A lysine on a loop stands out at this site, beside a mostly helical surface of leucines and isoleucines edged with charged side chains. It belongs to the target, a DUF1492 domain-containing protein from Dorea, and the binder is a nanobody. All structures and outcomes here come from computation, not from experiment.

The target sequence: MYEQDYIIRMNNEVIRTMVKLLLNKDTGVPVDISDGAIKGENKKMLDAANGQSGIDNIKKMEEEILTLVDANKEGALEKALVFYGYLNELTEDELLSGNYSHEKIKKGLKMIAERYGILNVIDLIYR

The starting nanobody: QVQLQESGGGLVQAGGSLRLSCAASERITDNFIVGWFRQAPGREREFLAQIIWATGFTYYAESVKDRTTISRDNAKNTVYLEMNNLNADDTGIYFCAATEIIISGTVTFKEYWGQGTQVTVSS

Folding the sequences together gives this model.
Amino acid sequence: MYEQDYIIRMNNEVIRTMVKLLLNKDTGVPVDISDGAIKGENKKMLDAANGQSGIDNIKKMEEEILTLVDANKEGALEKALVFYGYLNELTEDELLSGNYSHEKIKKGLKMIAERYGILNVIDLIYR
Amino acid sequence: QVQLQESGGGLVQAGGSLRLSCAASERITDNFIVGWFRQAPGREREFLAQIIWATGFTYYAESVKDRTTISRDNAKNTVYLEMNNLNADDTGIYFCAATEIIISGTVTFKEYWGQGTQVTVSS
Repeated sequence: MYEQDYIIRMNNEVIRTMVKLLLNKDTGVPVDISDGAIKGENKKMLDAANGQSGIDNIKKMEEEILTLVDANKEGALEKALVFYGYLNELTEDELLSGNYSHEKIKKGLKMIAERYGILNVIDLIYR
Repeated sequence: QVQLQESGGGLVQAGGSLRLSCAASERITDNFIVGWFRQAPGREREFLAQIIWATGFTYYAESVKDRTTISRDNAKNTVYLEMNNLNADDTGIYFCAATEIIISGTVTFKEYWGQGTQVTVSS
């Protein structure tokens, strides 16, 4: 297994787990963060922050979203997980052009997991 | 194999409080999340609260967080729900539920549900 393929898969497993545990507690229908409408909304968010391309603003958008999470703004957690799900679908070259990486997605997900008391669970997945 | 048994339901006066218990048939391990849900007549089941077994971290539905407390007793393998300032809208069947997180190549979830306990709030 190539190291990059592994982290992409594990990031997806972690995002799916966080959605299940923190967002979809009361239904049998999971939020599908790979849904085309959700992906289109994320792209619009990136493009709006950056004019025609959102990739150059990845770190700025991450900081803004994490600020909302830290402030406990309504919907901030869902926005954060959707954002990381979108980034995890980008190629390594696309992420590098924004001074980002799949490893930084893992770091961001672990920061959120710690805030919501599930870091121990998430660390089991990444092992 | 985990079986959950709720108790503590019944008739409660409006403005009063309830305290529910959920006993698990087996030891709850760190890979579990345990919580409470309720279902009012004619409505969908709704989440109330959960506790992360590994850390003791608690999480509450916004609609009830100001008057609700979830807690656990590890030695007794029991989870509690306390809710204050009850009103008629709190009438329903209250369920204990546990989610087992299974990591074996991929992450899967196994859910366990109690039979529920009726809570009726009268004026």

Numbering runs sequentially along each chain rather than by an antibody scheme. That lysine is Lys25, and the binder's framework and CDR2 gather around it, while CDR3 lies along the target's helices. Mutations are always in the binder, and the partners named for them are target residues. The starting design is the first lead.

The first round changes Phe109 to Leu in CDR3, where the ring rests on Thr17 and Lys20. Predicted affinity falls sharply, and no reliable pose emerges. Leucine is still hydrophobic, but may cover this helical surface less well than a flat ring.

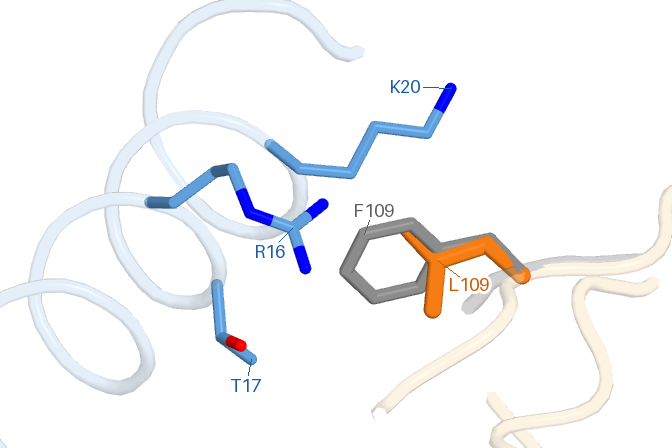
Phe109 to Leu, overlaid on the earlier pose near Arg16, Thr17 and Lys20, with the old side chain gray, the new one orange and target residues blue. Only one of the repeated predictions is pictured each time, with dashes for its possible hydrogen bonds; the text counts only contacts that most of the models share.

Next comes Val107 to Leu. This CDR3 valine touches Ile125, and its backbone hydrogen-bonds to Glu13 and Arg16. The variant is predicted to bind far worse and has no dependable placement. A longer side chain could push the backbone away from its partners.

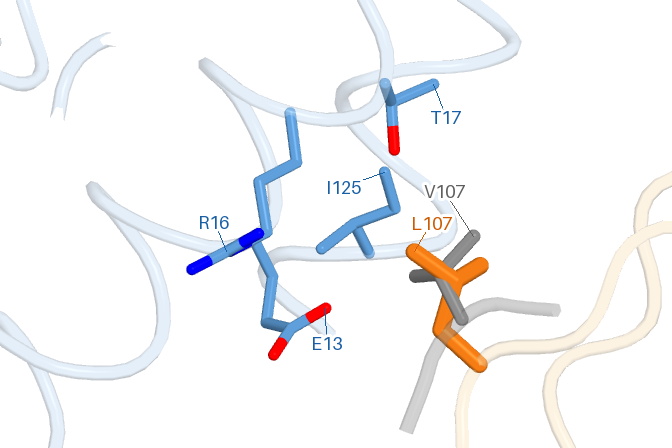
Val107 to Leu, with Glu13, Arg16, Thr17 and Ile125.

In CDR2, Thr55 to Ser trims a methyl from a residue that hydrogen-bonds to the backbone of Gly117. Predicted affinity is essentially unchanged, and the lead stays. Serine keeps the bond and sits against Gly117, suggesting that the methyl is dispensable.

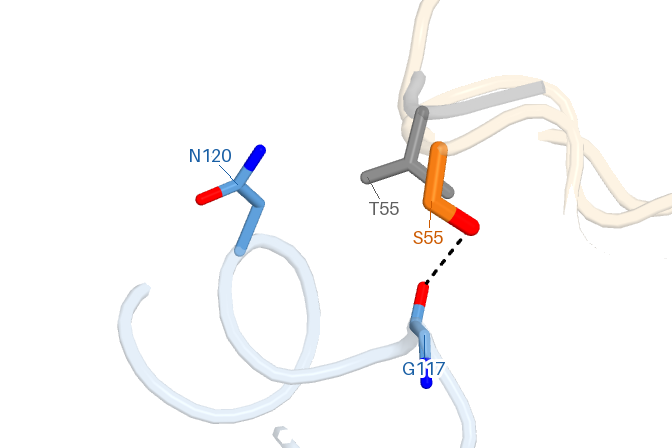
Thr55 to Ser, near Gly117 and Asn120.

The following round pairs Tyr59 to Glu with Thr106 to His. The tyrosine lies against Lys25 and Tyr116, and the threonine hydrogen-bonds to Glu13. Together they are predicted to weaken binding greatly, leaving the pose uncertain. Lost aromatic packing or a poorly fitting histidine could each be responsible.

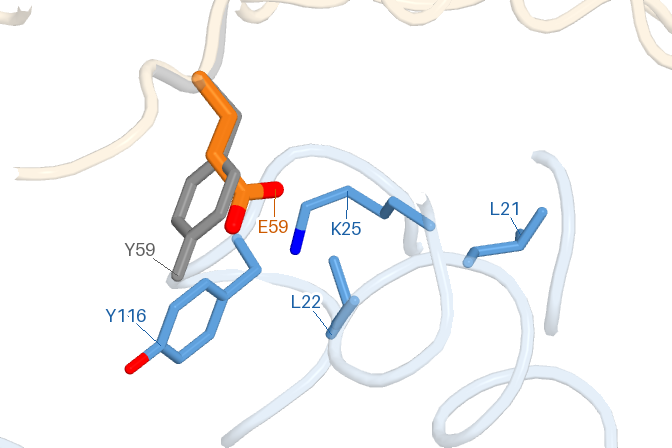
Tyr59 to Glu, overlaid on the earlier pose near Leu21, Leu22, Lys25 and Tyr116.

Thr55 to Asn and Phe109 to Gln put amides in place of the hydroxyl at Gly117 and the ring on Thr17 and Lys20. Predicted affinity is much lower. With two changes and no trustworthy pose, neither can be singled out.

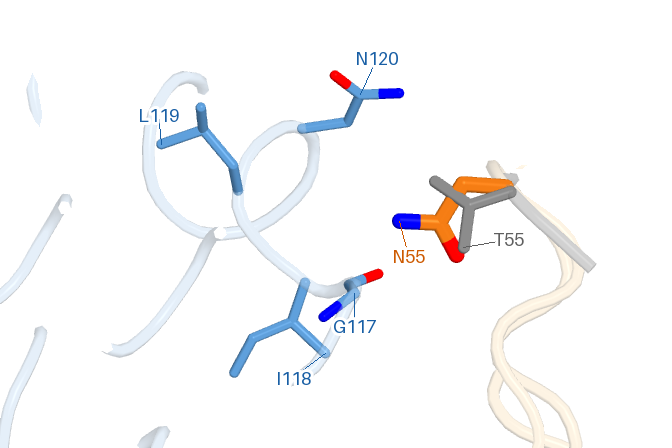
Thr55 to Asn, overlaid on the earlier pose beside the target's Gly117 to Asn120 stretch.

Ala54 to His enlarges a CDR2 residue that only grazes Asn120. This is predicted to destabilize the complex. Histidine does settle against Asn120, but the binder's Gln50 stops packing on Lys25, so the added bulk may shift the loop.

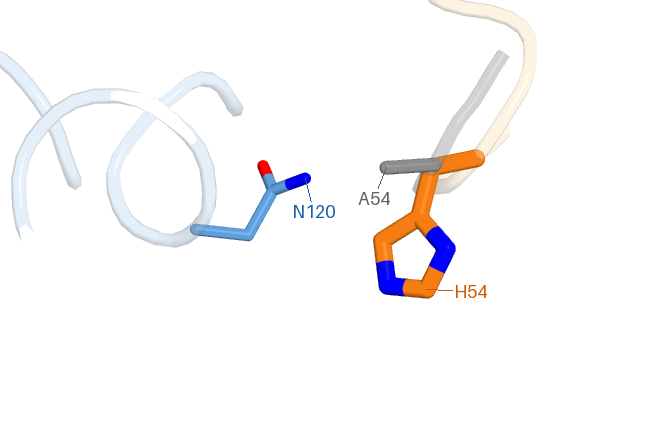
Ala54 to His, beside Asn120.

Ile103 to Phe places a ring where CDR3 meets Leu124 and Ile125. The variant is predicted to bind worse. It keeps both partners, and the binder's Thr106 gains a hydrogen bond to Arg16. These contacts do not explain the decline, though the ring may be too bulky.

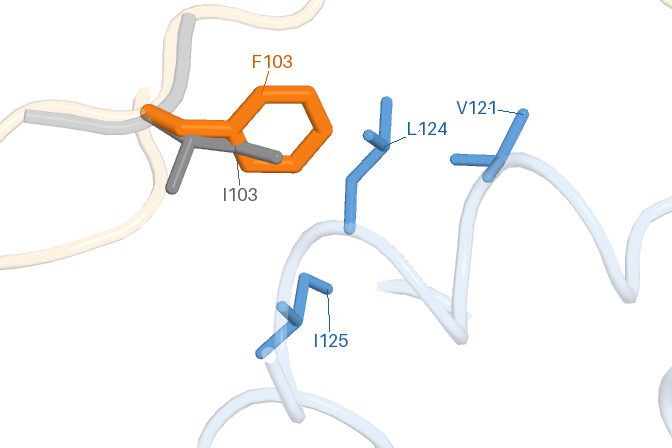
Ile103 to Phe, with Val121, Leu124 and Ile125.

Another round combines Ile103 to Val, shortening the side chain on Leu124 and Ile125, with Phe109 to Asp, replacing the ring on Thr17 and Lys20. Predicted affinity falls steeply, and the binder finds no convincing position. An acid near Lys20 evidently does not ensure a good fit, although the two effects cannot be separated.

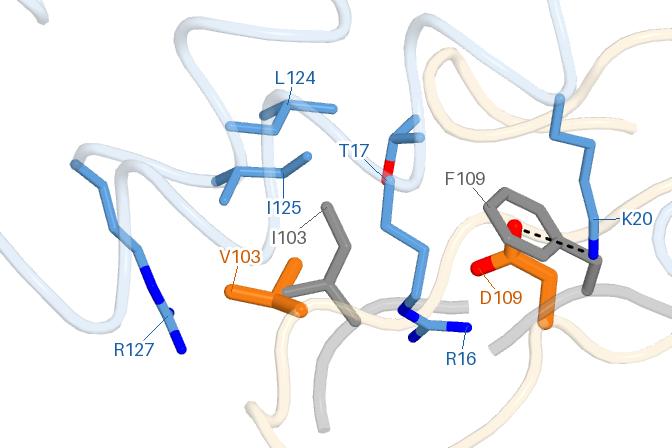
Ile103 to Val and Phe109 to Asp, with Arg16, Thr17, Lys20, Leu124, Ile125 and Arg127.

Gln50 to Asp alters a CDR2 residue that touches Lys25 and hydrogen-bonds to the backbone of Leu21. The mutation is predicted to strengthen binding, and this design becomes the current lead. Asp50 gives up the backbone bond and forms a salt bridge with Lys25. Pairing the lysine's positive charge probably outweighs the neutral bond.

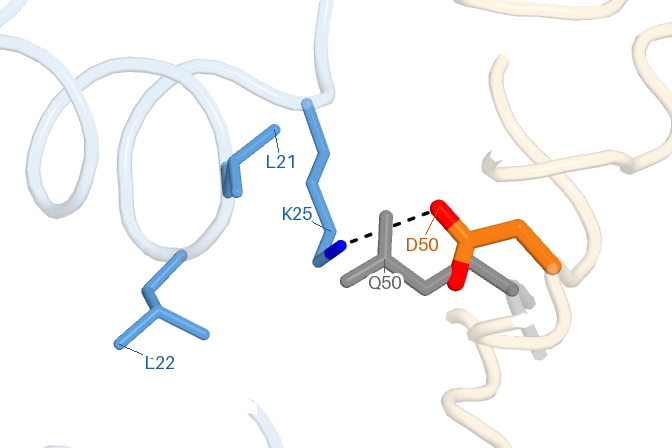
Gln50 to Asp, with Leu21, Leu22 and Lys25.

On that background, Asp50 to Asn neutralizes the partner of Lys25, while Thr55 to Val removes the hydroxyl bonded to Gly117. The pair is predicted to destabilize the complex severely, and no clear pose remains. Either lost polar interaction could contribute.

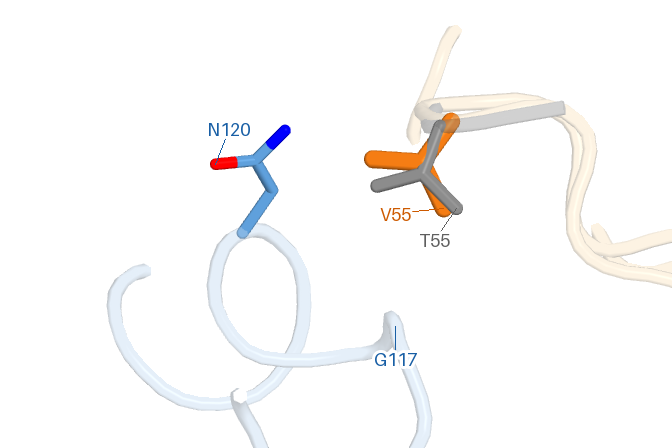
Thr55 to Val, near Gly117 and Asn120.

Phe109 to Gln now appears alone, again replacing the ring on Thr17 and Lys20. Predicted affinity holds about level, and the current lead is kept. The binder adopts a different pose, however, with Gln109 just brushing Asn120 and Val121. This therefore does not show that glutamine can do the ring's job in the original arrangement.

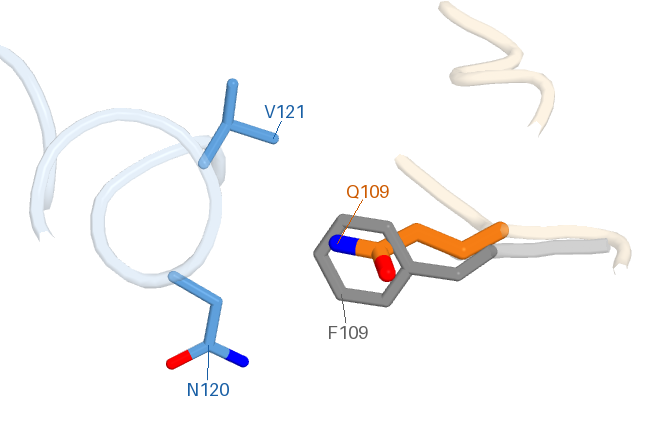
Phe109 to Gln near Asn120 and Val121, with the old binder overlaid on the new pose.

Thr55 to Val is also tested alone, on the threonine that touches Gly117 and bonds to its backbone. The variant is predicted to bind much worse. Valine still touches Gly117 but cannot make the hydrogen bond. Since the two side chains are nearly the same shape, the missing hydroxyl is the likely cause, and this mutation could suffice to explain the earlier pairing with Asn50.

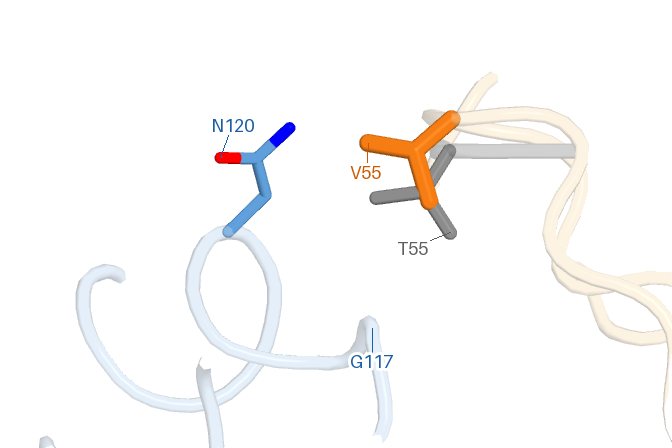
Thr55 to Val as a single mutation, with Gly117 and Asn120.

Phe109 to Thr comes with Lys110 to Glu. The ring rests on Thr17 and Lys20, whereas the lysine has no lasting target contact. Predicted affinity is far lower. The pose changes, and neither new residue holds on to the target. Losing the ring may be the reason, but the charge reversal could matter too.

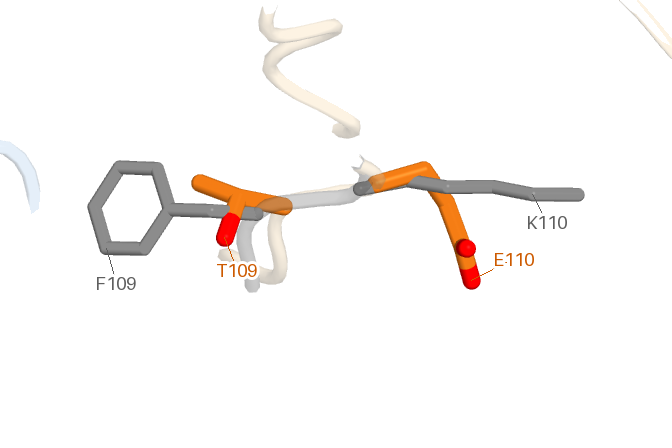
Phe109 to Thr and Lys110 to Glu, with the old binder overlaid on the new pose and no target residue close enough to draw.

Tyr59 to Trp enlarges a ring that, in the current lead, contacts Leu22 and Lys25 and hydrogen-bonds to the backbone of Tyr116. Predicted affinity barely moves, so tyrosine stays. Tryptophan lies on Lys25 and Tyr116 without that bond. Elsewhere, the binder's Phe47 gains a backbone hydrogen bond to Asp26, and its Gly105 loses one to Arg9. The gains and losses may roughly cancel.

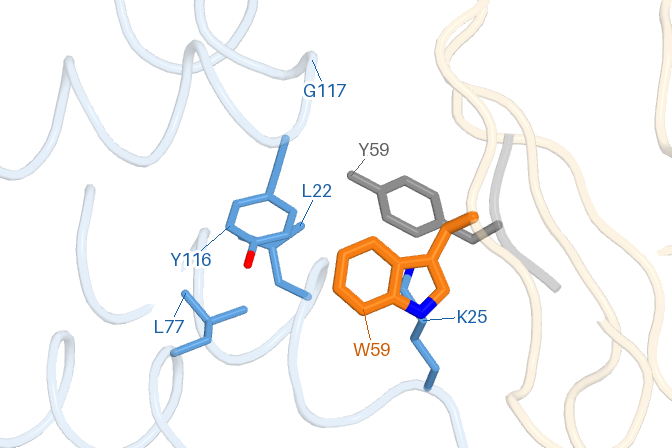
Tyr59 to Trp, with Leu22, Lys25, Leu77, Tyr116 and Gly117.

Phe109 to Leu returns, this time with Asp50 present, at the same contact with Thr17 and Lys20. It is again predicted to weaken binding markedly, with no settled pose. The salt bridge apparently cannot compensate for this swap.

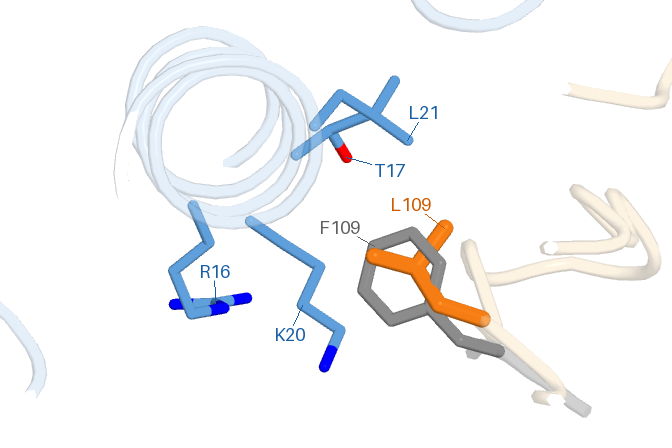
Phe109 to Leu, with Arg16, Thr17, Lys20 and Leu21.

Thr55 to Ile exchanges the hydroxyl bonded to Gly117 for a larger hydrocarbon group. Predicted affinity falls a long way, and the pose is unresolved. Like valine, isoleucine offers the target's backbone no hydrogen-bonding partner, which probably accounts for both results.

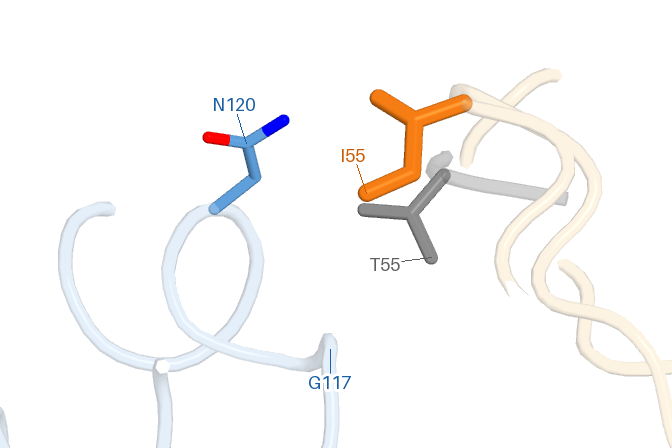
Thr55 to Ile, near Gly117 and Asn120.

Ile101 to Val shortens a CDR3 side chain that sits on Leu21 and Val121. Predicted affinity rises, making this the current lead. Valine keeps both partners, while the binder's Gly105 loses its backbone bond to Arg9. The contacts offer no clear explanation, though a smaller residue may seat more comfortably.

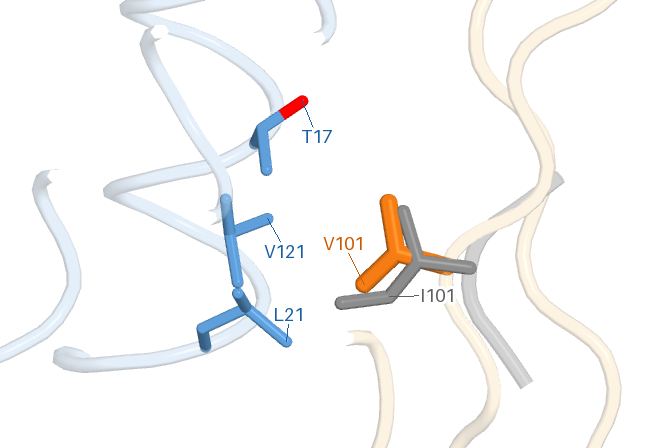
Ile101 to Val, with Thr17, Leu21 and Val121.

Thr55 to Ser and Ile103 to Val then trim the residues facing Gly117 and the Leu124 and Ile125 patch, respectively. The pair is predicted to stabilize the complex and is carried forward. Ser55 preserves the hydrogen bond, and Val103 keeps both hydrophobic partners. Serine made little difference earlier, which hints at a better fit from valine, but that was another background and Val103 is never tested alone.

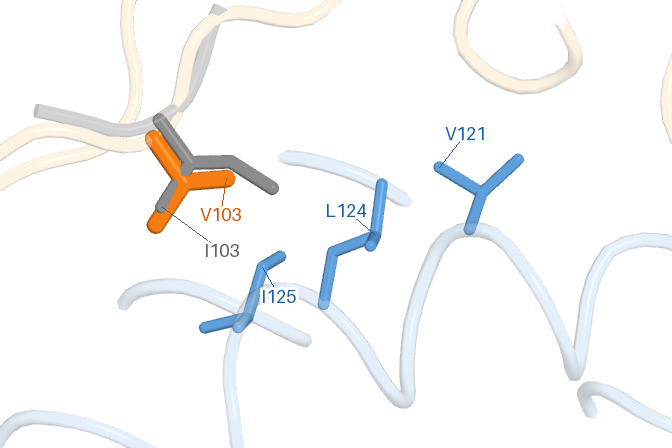
Ile103 to Val, with Val121, Leu124 and Ile125.

This last design is the best overall, carrying Gln50 to Asp, Thr55 to Ser, Ile101 to Val and Ile103 to Val. It is predicted to bind far better than the start, and its interface is modelled with confidence.

Its sequence: QVQLQESGGGLVQAGGSLRLSCAASERITDNFIVGWFRQAPGREREFLADIIWASGFTYYAESVKDRTTISRDNAKNTVYLEMNNLNADDTGIYFCAATEVIVSGTVTFKEYWGQGTQVTVSS

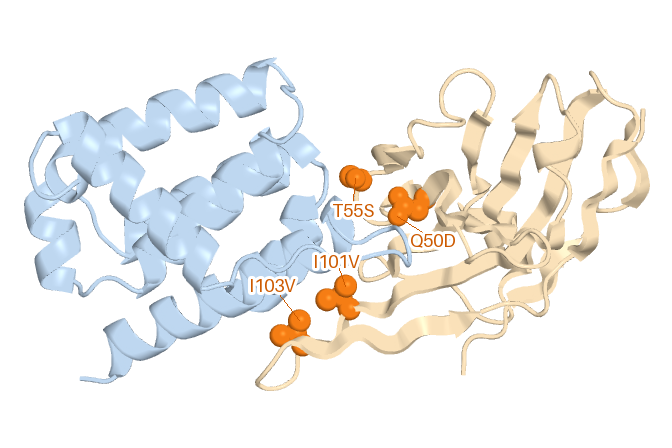
The whole final complex, with the target pale blue, the binder pale orange and side chains that differ from the start as orange spheres.

Against this target, the predictions favor an acid at binder position 50 to pair with Lys25, and a small hydroxyl side chain at 55 for the backbone of Gly117. They favor compact, branched hydrophobic residues along CDR3: Val101 on Leu21 and Val121, valine or isoleucine at 103 on Leu124 and Ile125, and Val107, whose backbone meets Glu13 and Arg16. Position 59 accepts tyrosine or tryptophan against Lys25 and Tyr116. Phenylalanine is the safest choice at 109, over Thr17 and Lys20, since the only replacement that holds level does so in another pose.

The binder's Ile33, Phe47, Ile52 and Phe57 also pack against the target, and its Glu111 forms a salt bridge with Lys20, though none of these is varied. The predictions argue against purely hydrophobic residues at 55, leucine at 109, and extra bulk at 54, 103 or 107, even when the larger side chain adds a contact.